The target is a Tyr recombinase domain-containing protein from Pseudomonadota.

Target sequence: MKHAKLLTQAEQKRVYAVIDAHRYSARNRAIFAFSFFAGLRACEIAALKVGDVFDEHGNVRDTVYLAATQTKGDEAGTVLVSKRLNTALASYAATYPRHISKPGAPLFFSAKRGGFSAQTIVNLFARFYDLANVKGASSHSGRRQFLTELADKGVNVRVIQALARHKDISTTQRYIDYNESKLRNAIELI

Starting binder sequence: MYKNLTKEQKKVIFEILKEDYEEDLRKFKRLKKKAKKGKASKKEEKQLRALERSLLAFFRGFDFDSDNSEIFEDFLEFFRIFLKLR

Every structure here is computed rather than measured, as is every verdict on whether a mutation helps, harms or preserves binding.

## Variant 1: Y21F and A57D

The binder's Tyr21, in helix 1, rests against target His140, and its Ala57, in helix 2, against target Gly136. What is the binding outcome of Y21F with A57D?

Prediction: No meaningful shift.

Phe21 has no lasting contact, while Asp57 hydrogen-bonds to target Ser138 and Ser141 and forms a salt bridge with Arg144. Gain and loss may cancel. The parent sequence, meaning the best design so far, changes only when a variant improves on it, so it remains the starting binder.

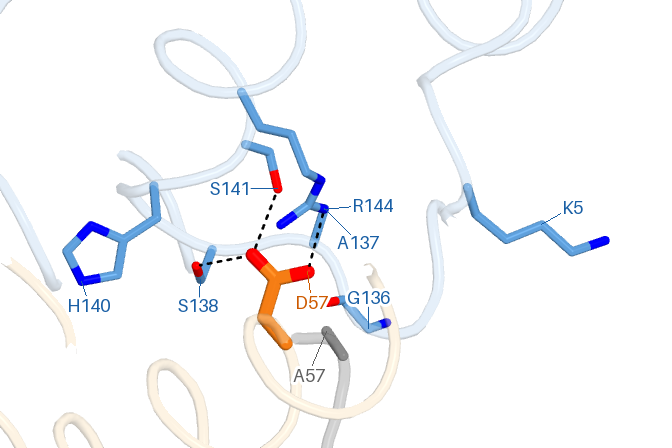
A57D near target Ser138, Ser141 and Arg144, with the old side chain gray, the new one orange and target residues blue. Throughout, dashed lines are the polar contacts of just the one model drawn; the description keeps to bonds found in a majority of the models.

## Variant 2: L17T and D24T

In binder helix 1, Leu17 lies against target Arg144 and Leu147, and Asp24 hydrogen-bonds to target His140. Do L17T and D24T weaken or strengthen the association?

Prediction: They weaken it.

Thr24 keeps the hydrogen bond, but Thr17 only grazes Arg144. Threonine probably lacks the reach and nonpolar surface to cover Leu147.

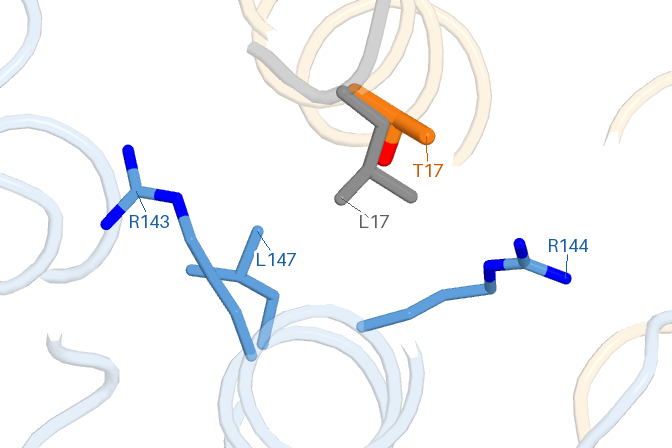
L17T near target Arg143, Arg144 and Leu147.

## Variant 3: I13M and D20T

On the same helix, binder Ile13 touches target Leu147, and Asp20 forms salt bridges with target Arg41 and Arg143. Are I13M and D20T likely to reinforce the interaction?

Prediction: No, they likely undermine it severely.

No reliable bound arrangement emerges. Removing the charge that faces the arginines is a plausible cause, though flexible methionine may also fit worse than isoleucine.

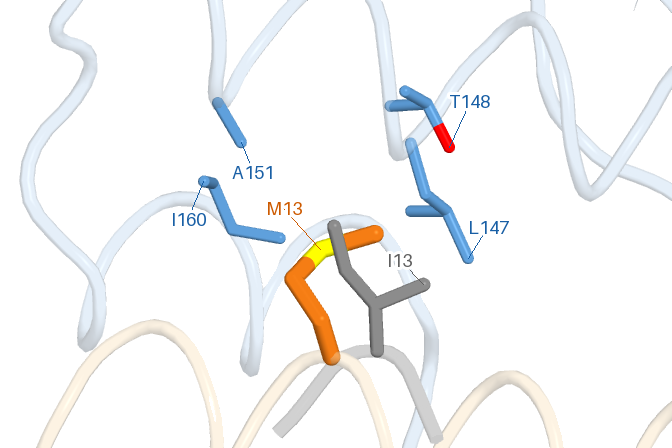
I13M near target Leu147, Ala151 and Ile160.

## Variant 4: Q9W and I16W

Binder Gln9 hydrogen-bonds to the backbone of target Ala151 and touches Val157, while Ile16 nestles among target Leu147, Ala164 and His166. Would Q9W and I16W leave binding unaffected?

Prediction: No, binding would drop sharply.

The binder cannot be placed with confidence. Tryptophan may be too bulky for these close-fitting sites on helix 1.

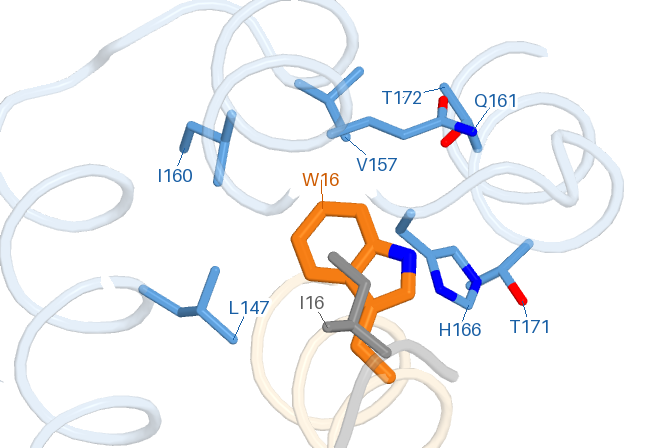
I16W near target Leu147, Ile160, Gln161 and His166.

## Variant 5: L17I and E19K

Binder Leu17 covers target Arg144 and Leu147, and Glu19 pairs with target Arg41. Do L17I and E19K affect how the binder binds?

Prediction: They seem to, and binding weakens.

The binder shifts position. Ile17 retains only Arg144, and Lys19 merely brushes target His166. The charge reversal removes a salt bridge, and isoleucine, branched near the backbone like threonine, appears unable to reach Leu147.

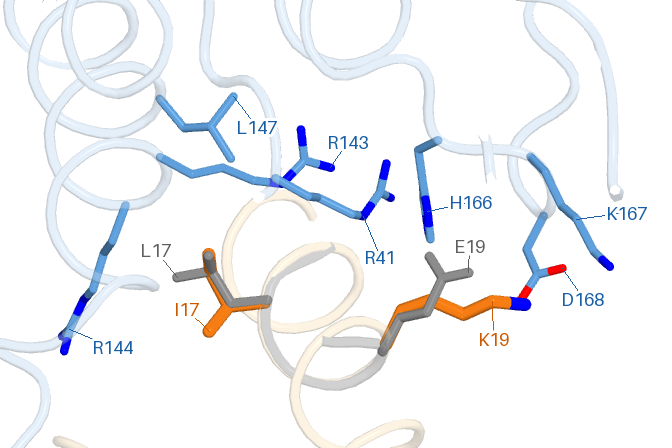
E19K and L17I near target Arg41, Arg144, Leu147 and His166.

## Variant 6: Y2F and K3G

In the binder's opening loop, Tyr2 touches target Leu6 and Lys3 has no regular partner. With Y2F and K3G, does the binder hold on as well as before?

Prediction: Yes, about as well.

Phe2 moves to target Thr148 and binder Met1 takes over Leu6, while Gly3 stays free. The loop seems able to trade one nonpolar contact for another.

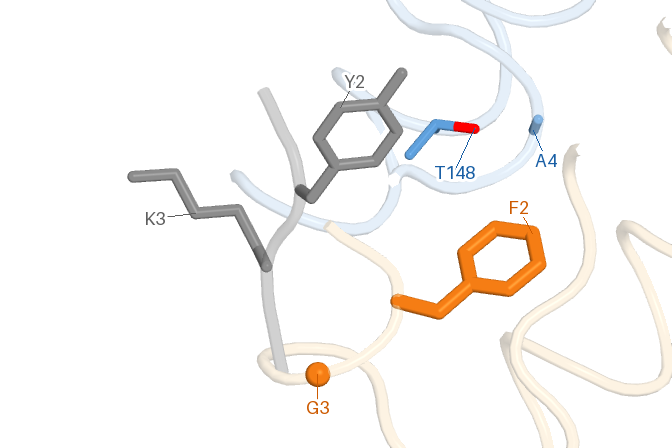
Y2F and K3G near target Ala4 and Thr148, with the old binder laid onto the new pose.

## Variant 7: E8D and D24S

In helix 1, binder Glu8 leans on target Val157, and Asp24 bonds to target His140. What is the binding outcome of E8D with D24S?

Prediction: A large reduction.

The modelled complex is too uncertain to show new contacts. Both side chains become shorter and may fall short of their partners, but their effects cannot be separated.

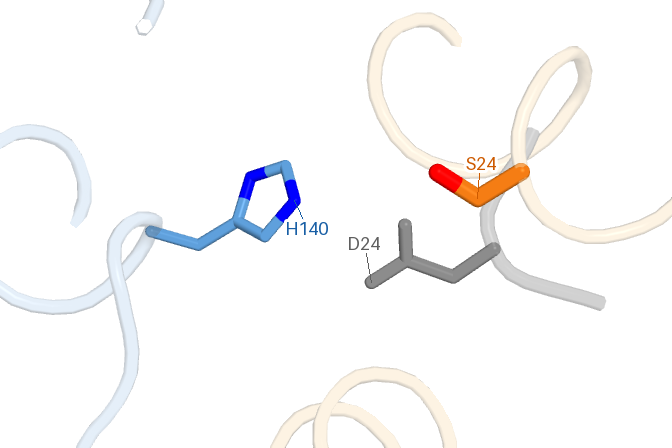
D24S near target His140.

## Variant 8: I16Q and Y21W

Binder Ile16 sits by target Leu147, Ala164 and His166, and Tyr21 by target His140. Do I16Q and Y21W weaken or strengthen the association?

Prediction: They weaken it greatly.

No dependable binding position is found. Polar glutamine probably suits the largely nonpolar site poorly, though the larger ring at 21 may contribute.

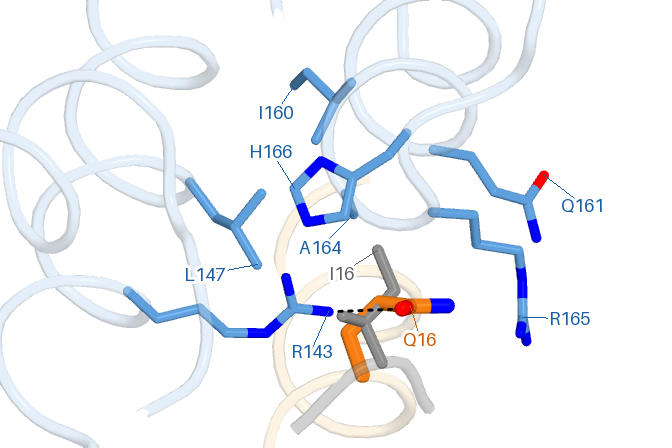
I16Q near target Leu147, Ile160, Ala164 and His166.

## Variant 9: G61F and F64G

Binder Gly61, in helix 2, hydrogen-bonds through its backbone to target Arg144. Phe64, in the following loop, makes no stable contact. Are G61F and F64G likely to reinforce the interaction?

Prediction: Yes, likely reinforced.

Phe61 lies against target Ala4, Leu6 and Arg144, and binder Met1 gains Leu6 and Thr148 as Tyr2 leaves Leu6. The new ring plausibly fills space that glycine leaves empty, while Gly64, which makes no contact, might ease the loop. Both mutations enter the parent sequence.

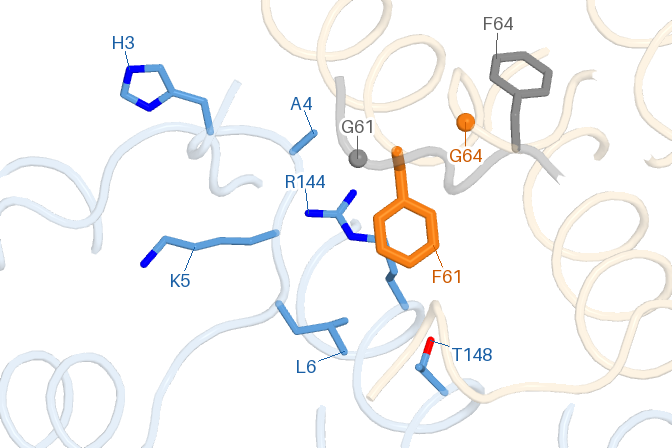
G61F and F64G near target Ala4, Leu6 and Arg144.

## Variant 10: F58Q and D65F

Neither binder Phe58, in helix 2, nor Asp65, in the next loop, steadily touches the target. Would F58Q and D65F leave binding unaffected?

Prediction: No, binding would drop.

Gln58 skims target His140 and Arg144, and Phe65 skims Ala4, while binder Met1 loses target Thr148 and Asp152. Phe58 may support the binder's own fold, which target contacts would not reveal.

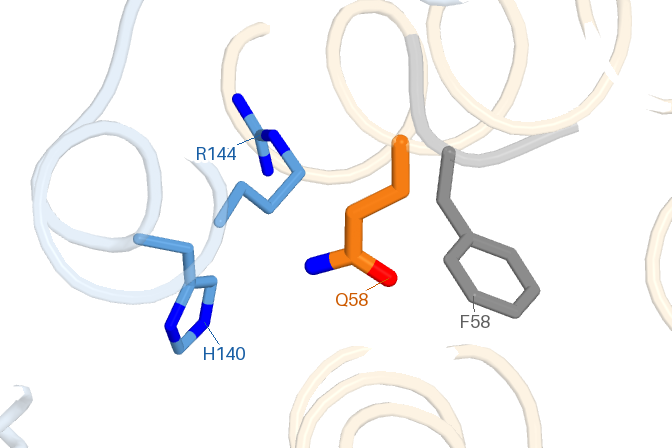
F58Q near target His140 and Arg144.

## Variant 11: K3Y and E19D

Binder Lys3 is unengaged. Glu19 pairs with target Arg41, hydrogen-bonds to His166 and makes a backbone hydrogen bond to Lys72. Do K3Y and E19D affect binding?

Prediction: They seem to, and it weakens.

Asp19 keeps only the backbone bond, suggesting that length matters here as well as charge. Tyr3 reaches target Leu6 and Asp152, but binder Met1, Tyr2 and Leu5 give up contacts.

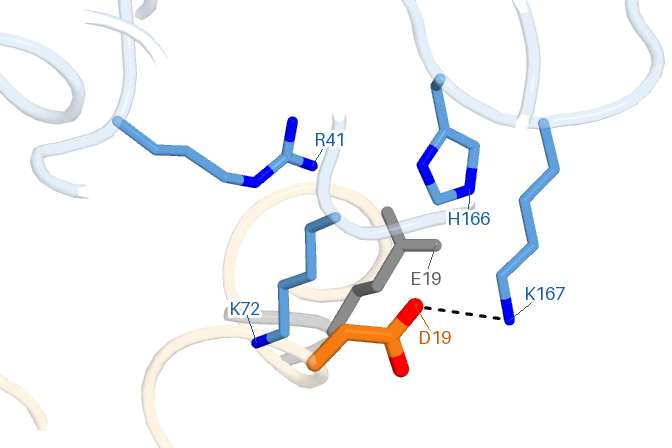
E19D near target Arg41, Lys72 and His166.

## Variant 12: Y21F and E22K

Binder Tyr21 now touches target His140 and hydrogen-bonds to Arg144, while neighboring Glu22 has no target partner. With Y21F and E22K, does the binder hold on as well as before?

Prediction: Yes, and even better.

Neither new residue makes a lasting contact, so the gain has no direct explanation. Elsewhere, binder Asp20 settles against target His140 and Arg53 forms a salt bridge with target Asp130, though other contacts fade. Y21F also appears in the neutral first variant, so it cannot be credited alone. Both mutations join the parent sequence.

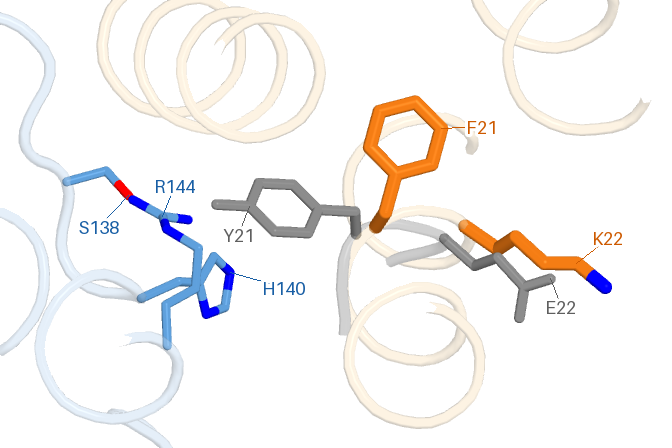
Y21F and E22K near target Ser138, His140 and Arg144.

## Variant 13: K3Y and A57I

Binder Lys3 remains free, and Ala57 lightly touches target Gly136, Ser138 and Arg144. What is the binding outcome of K3Y with A57I?

Prediction: A large reduction.

Ile57 meets Gly136 and the binder shifts. Tyr3 spreads over target Ala4, Leu6, Thr148 and Asp152 and hydrogen-bonds to Glu149, while binder Met1 loses much of that patch. Tyrosine probably competes with Met1, and isoleucine may fit awkwardly where aspartate found polar partners.

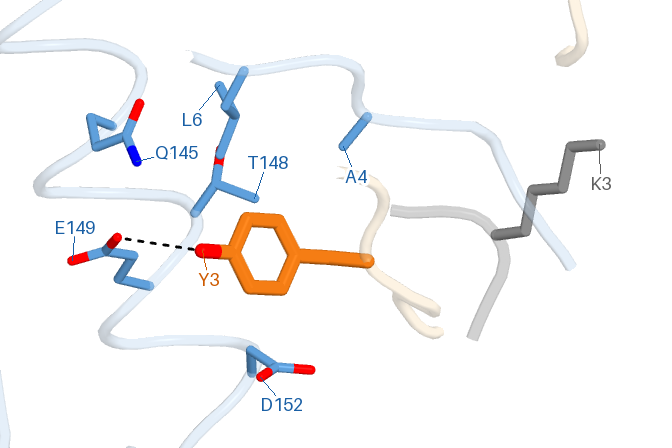
K3Y near target Leu6, Thr148, Glu149 and Asp152, with the old binder laid onto the new pose.

## Variant 14: A50T and F58Q

In helix 2, binder Ala50 just reaches target Gln119, Val122 and Asn123, and Phe58 grazes target Arg144. Do A50T and F58Q weaken or strengthen the association?

Prediction: They weaken it greatly.

Thr50 hydrogen-bonds to Gln119 and Gln58 meets target His140, but binder Ser54 loses its bond to that histidine. Both variants containing F58Q fare worse, hinting that the ring matters, although neither isolates it.

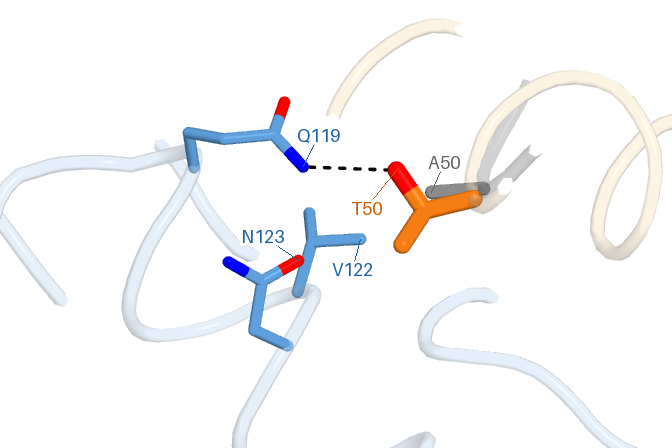
A50T near target Gln119, Val122 and Asn123.

## Variant 15: E15L and R60N

Binder Glu15, in helix 1, brushes target His166. Arg60, in helix 2, lies along target His3 and hydrogen-bonds to it. Are E15L and R60N likely to reinforce the interaction?

Prediction: No, they likely undermine it badly.

Leu15 still only brushes His166, while Asn60 loses hold of the target. Asparagine is probably too short to reach His3.

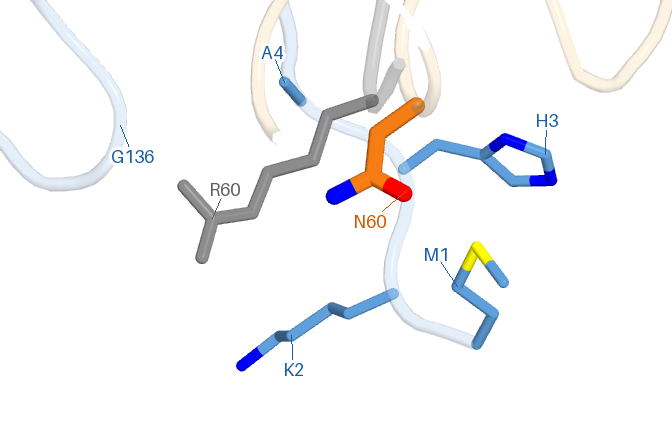
R60N near target His3 and Ala4.

## Variant 16: E15K and E77K

Binder Glu15 lies at the edge of target His166, and Glu77, in helix 3, has no target partner. Would E15K and E77K leave binding unaffected?

Prediction: No, binding would drop.

Lys15 rests on His166 and forms a salt bridge with target Asp168, while Lys77 stays free. These contacts do not explain the decline. Added positive charge might be unwelcome near the target's arginines.

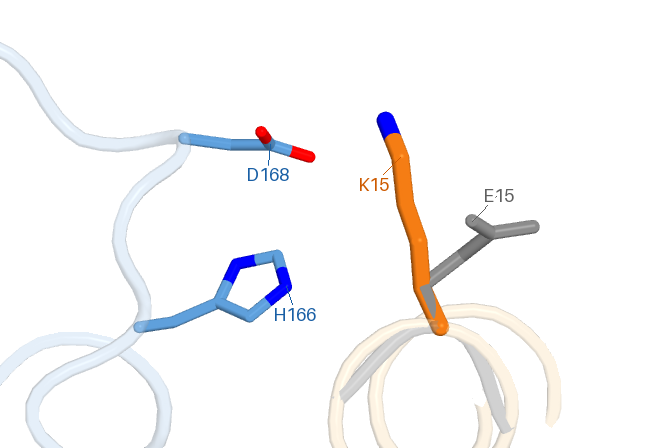
E15K near target His166 and Asp168.

## Variant 17: L5E and G64T

Of these binder loop residues, Leu5 touches target Ala151 and Asp152, and Gly64 has no contact. Do L5E and G64T affect binding?

Prediction: They seem to, and it weakens sharply.

Glu5 makes only glancing contacts, Thr64 makes none, and binder Met1 loses target Leu6, Thr148 and Glu149. A negative charge near Asp152 may unseat the opening loop.

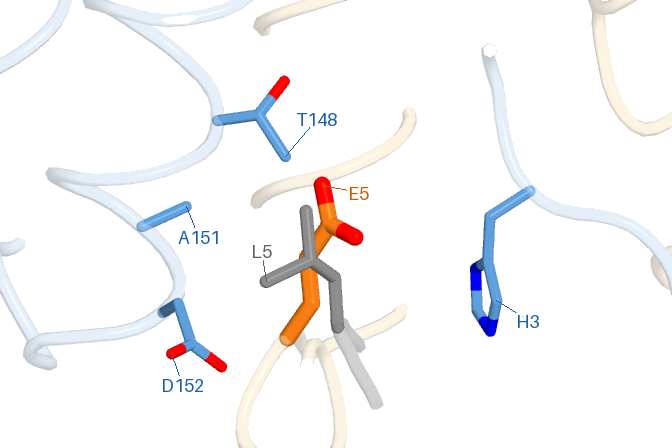
L5E near target Thr148, Ala151 and Asp152.

## Variant 18: Y2K and S54D

Binder Tyr2 now rests on target Lys5 and Thr148, and Ser54, in helix 2, hydrogen-bonds to target His140. With Y2K and S54D, does the binder hold on as well as before?

Prediction: No, far less well.

Asp54 hydrogen-bonds to target Ser138 and Ser139, but Lys2 detaches and binder Met1 again loses Leu6, Thr148 and Glu149. An aromatic ring at position 2 probably helps seat the loop.

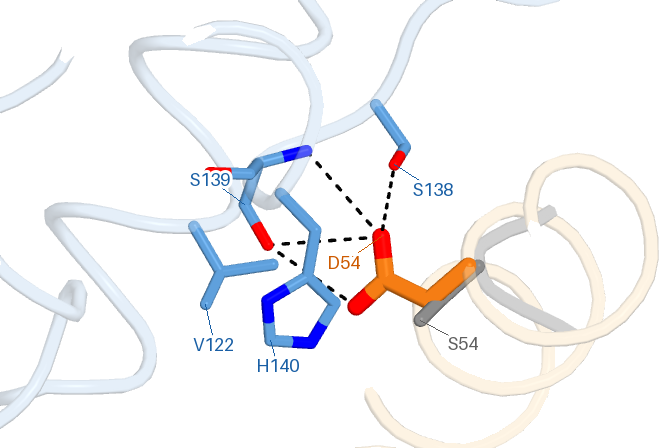
S54D near target Ser138, Ser139 and His140.

## What the predictions favor

Variant 12 is the best overall, carrying Y21F, E22K, G61F and F64G. Its modelled interface is confident, and it is predicted to bind far better than the starting binder.

Final binder sequence: MYKNLTKEQKKVIFEILKEDFKEDLRKFKRLKKKAKKGKASKKEEKQLRALERSLLAFFRFFDGDSDNSEIFEDFLEFFRIFLKLR

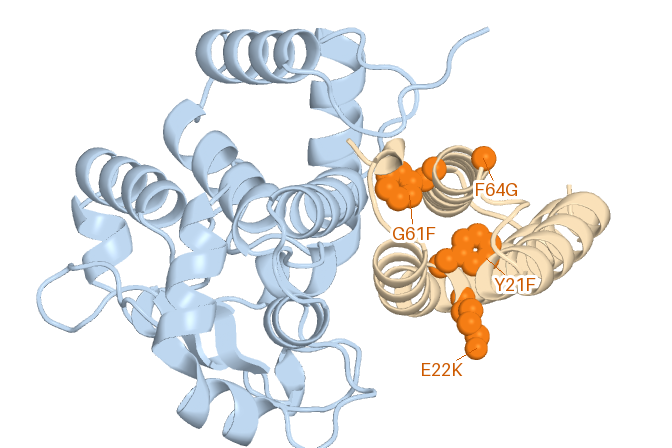
The final complex, with the target pale blue, the binder pale orange and side chains that differ from the start as orange spheres.

Because every variant pairs mutations, preferences at single positions are inferences. Along helix 1, the predictions favor medium-sized nonpolar side chains: binder Ile13, Ile16 and Leu17 around target Leu147, and Val12 against target Val157. Binder Gln9 bonds to the target backbone at Ala151. Acids follow, with binder Glu19 reaching target Arg41, Asp20 pairing with Arg41 and Arg143, and Asp24 bonding to His140.

In helix 2, they favor an aromatic ring at 61 against target Leu6 and Arg144, arginines at 53 and 60 for target Asp130 and His3, a small hydrogen-bonding Ser54 for His140, and keeping Phe58. The opening loop does best with Met1, an aromatic residue at 2 and nonpolar Leu5, covering the target from Leu6 across to Thr148 and Asp152.

The predictions discourage tryptophan at 9 and 16, polar replacements for the nonpolar residues, shortened or reversed acids, and tyrosine at 3. A new hydrogen bond or salt bridge is not enough in itself, especially when established contacts are lost along the way.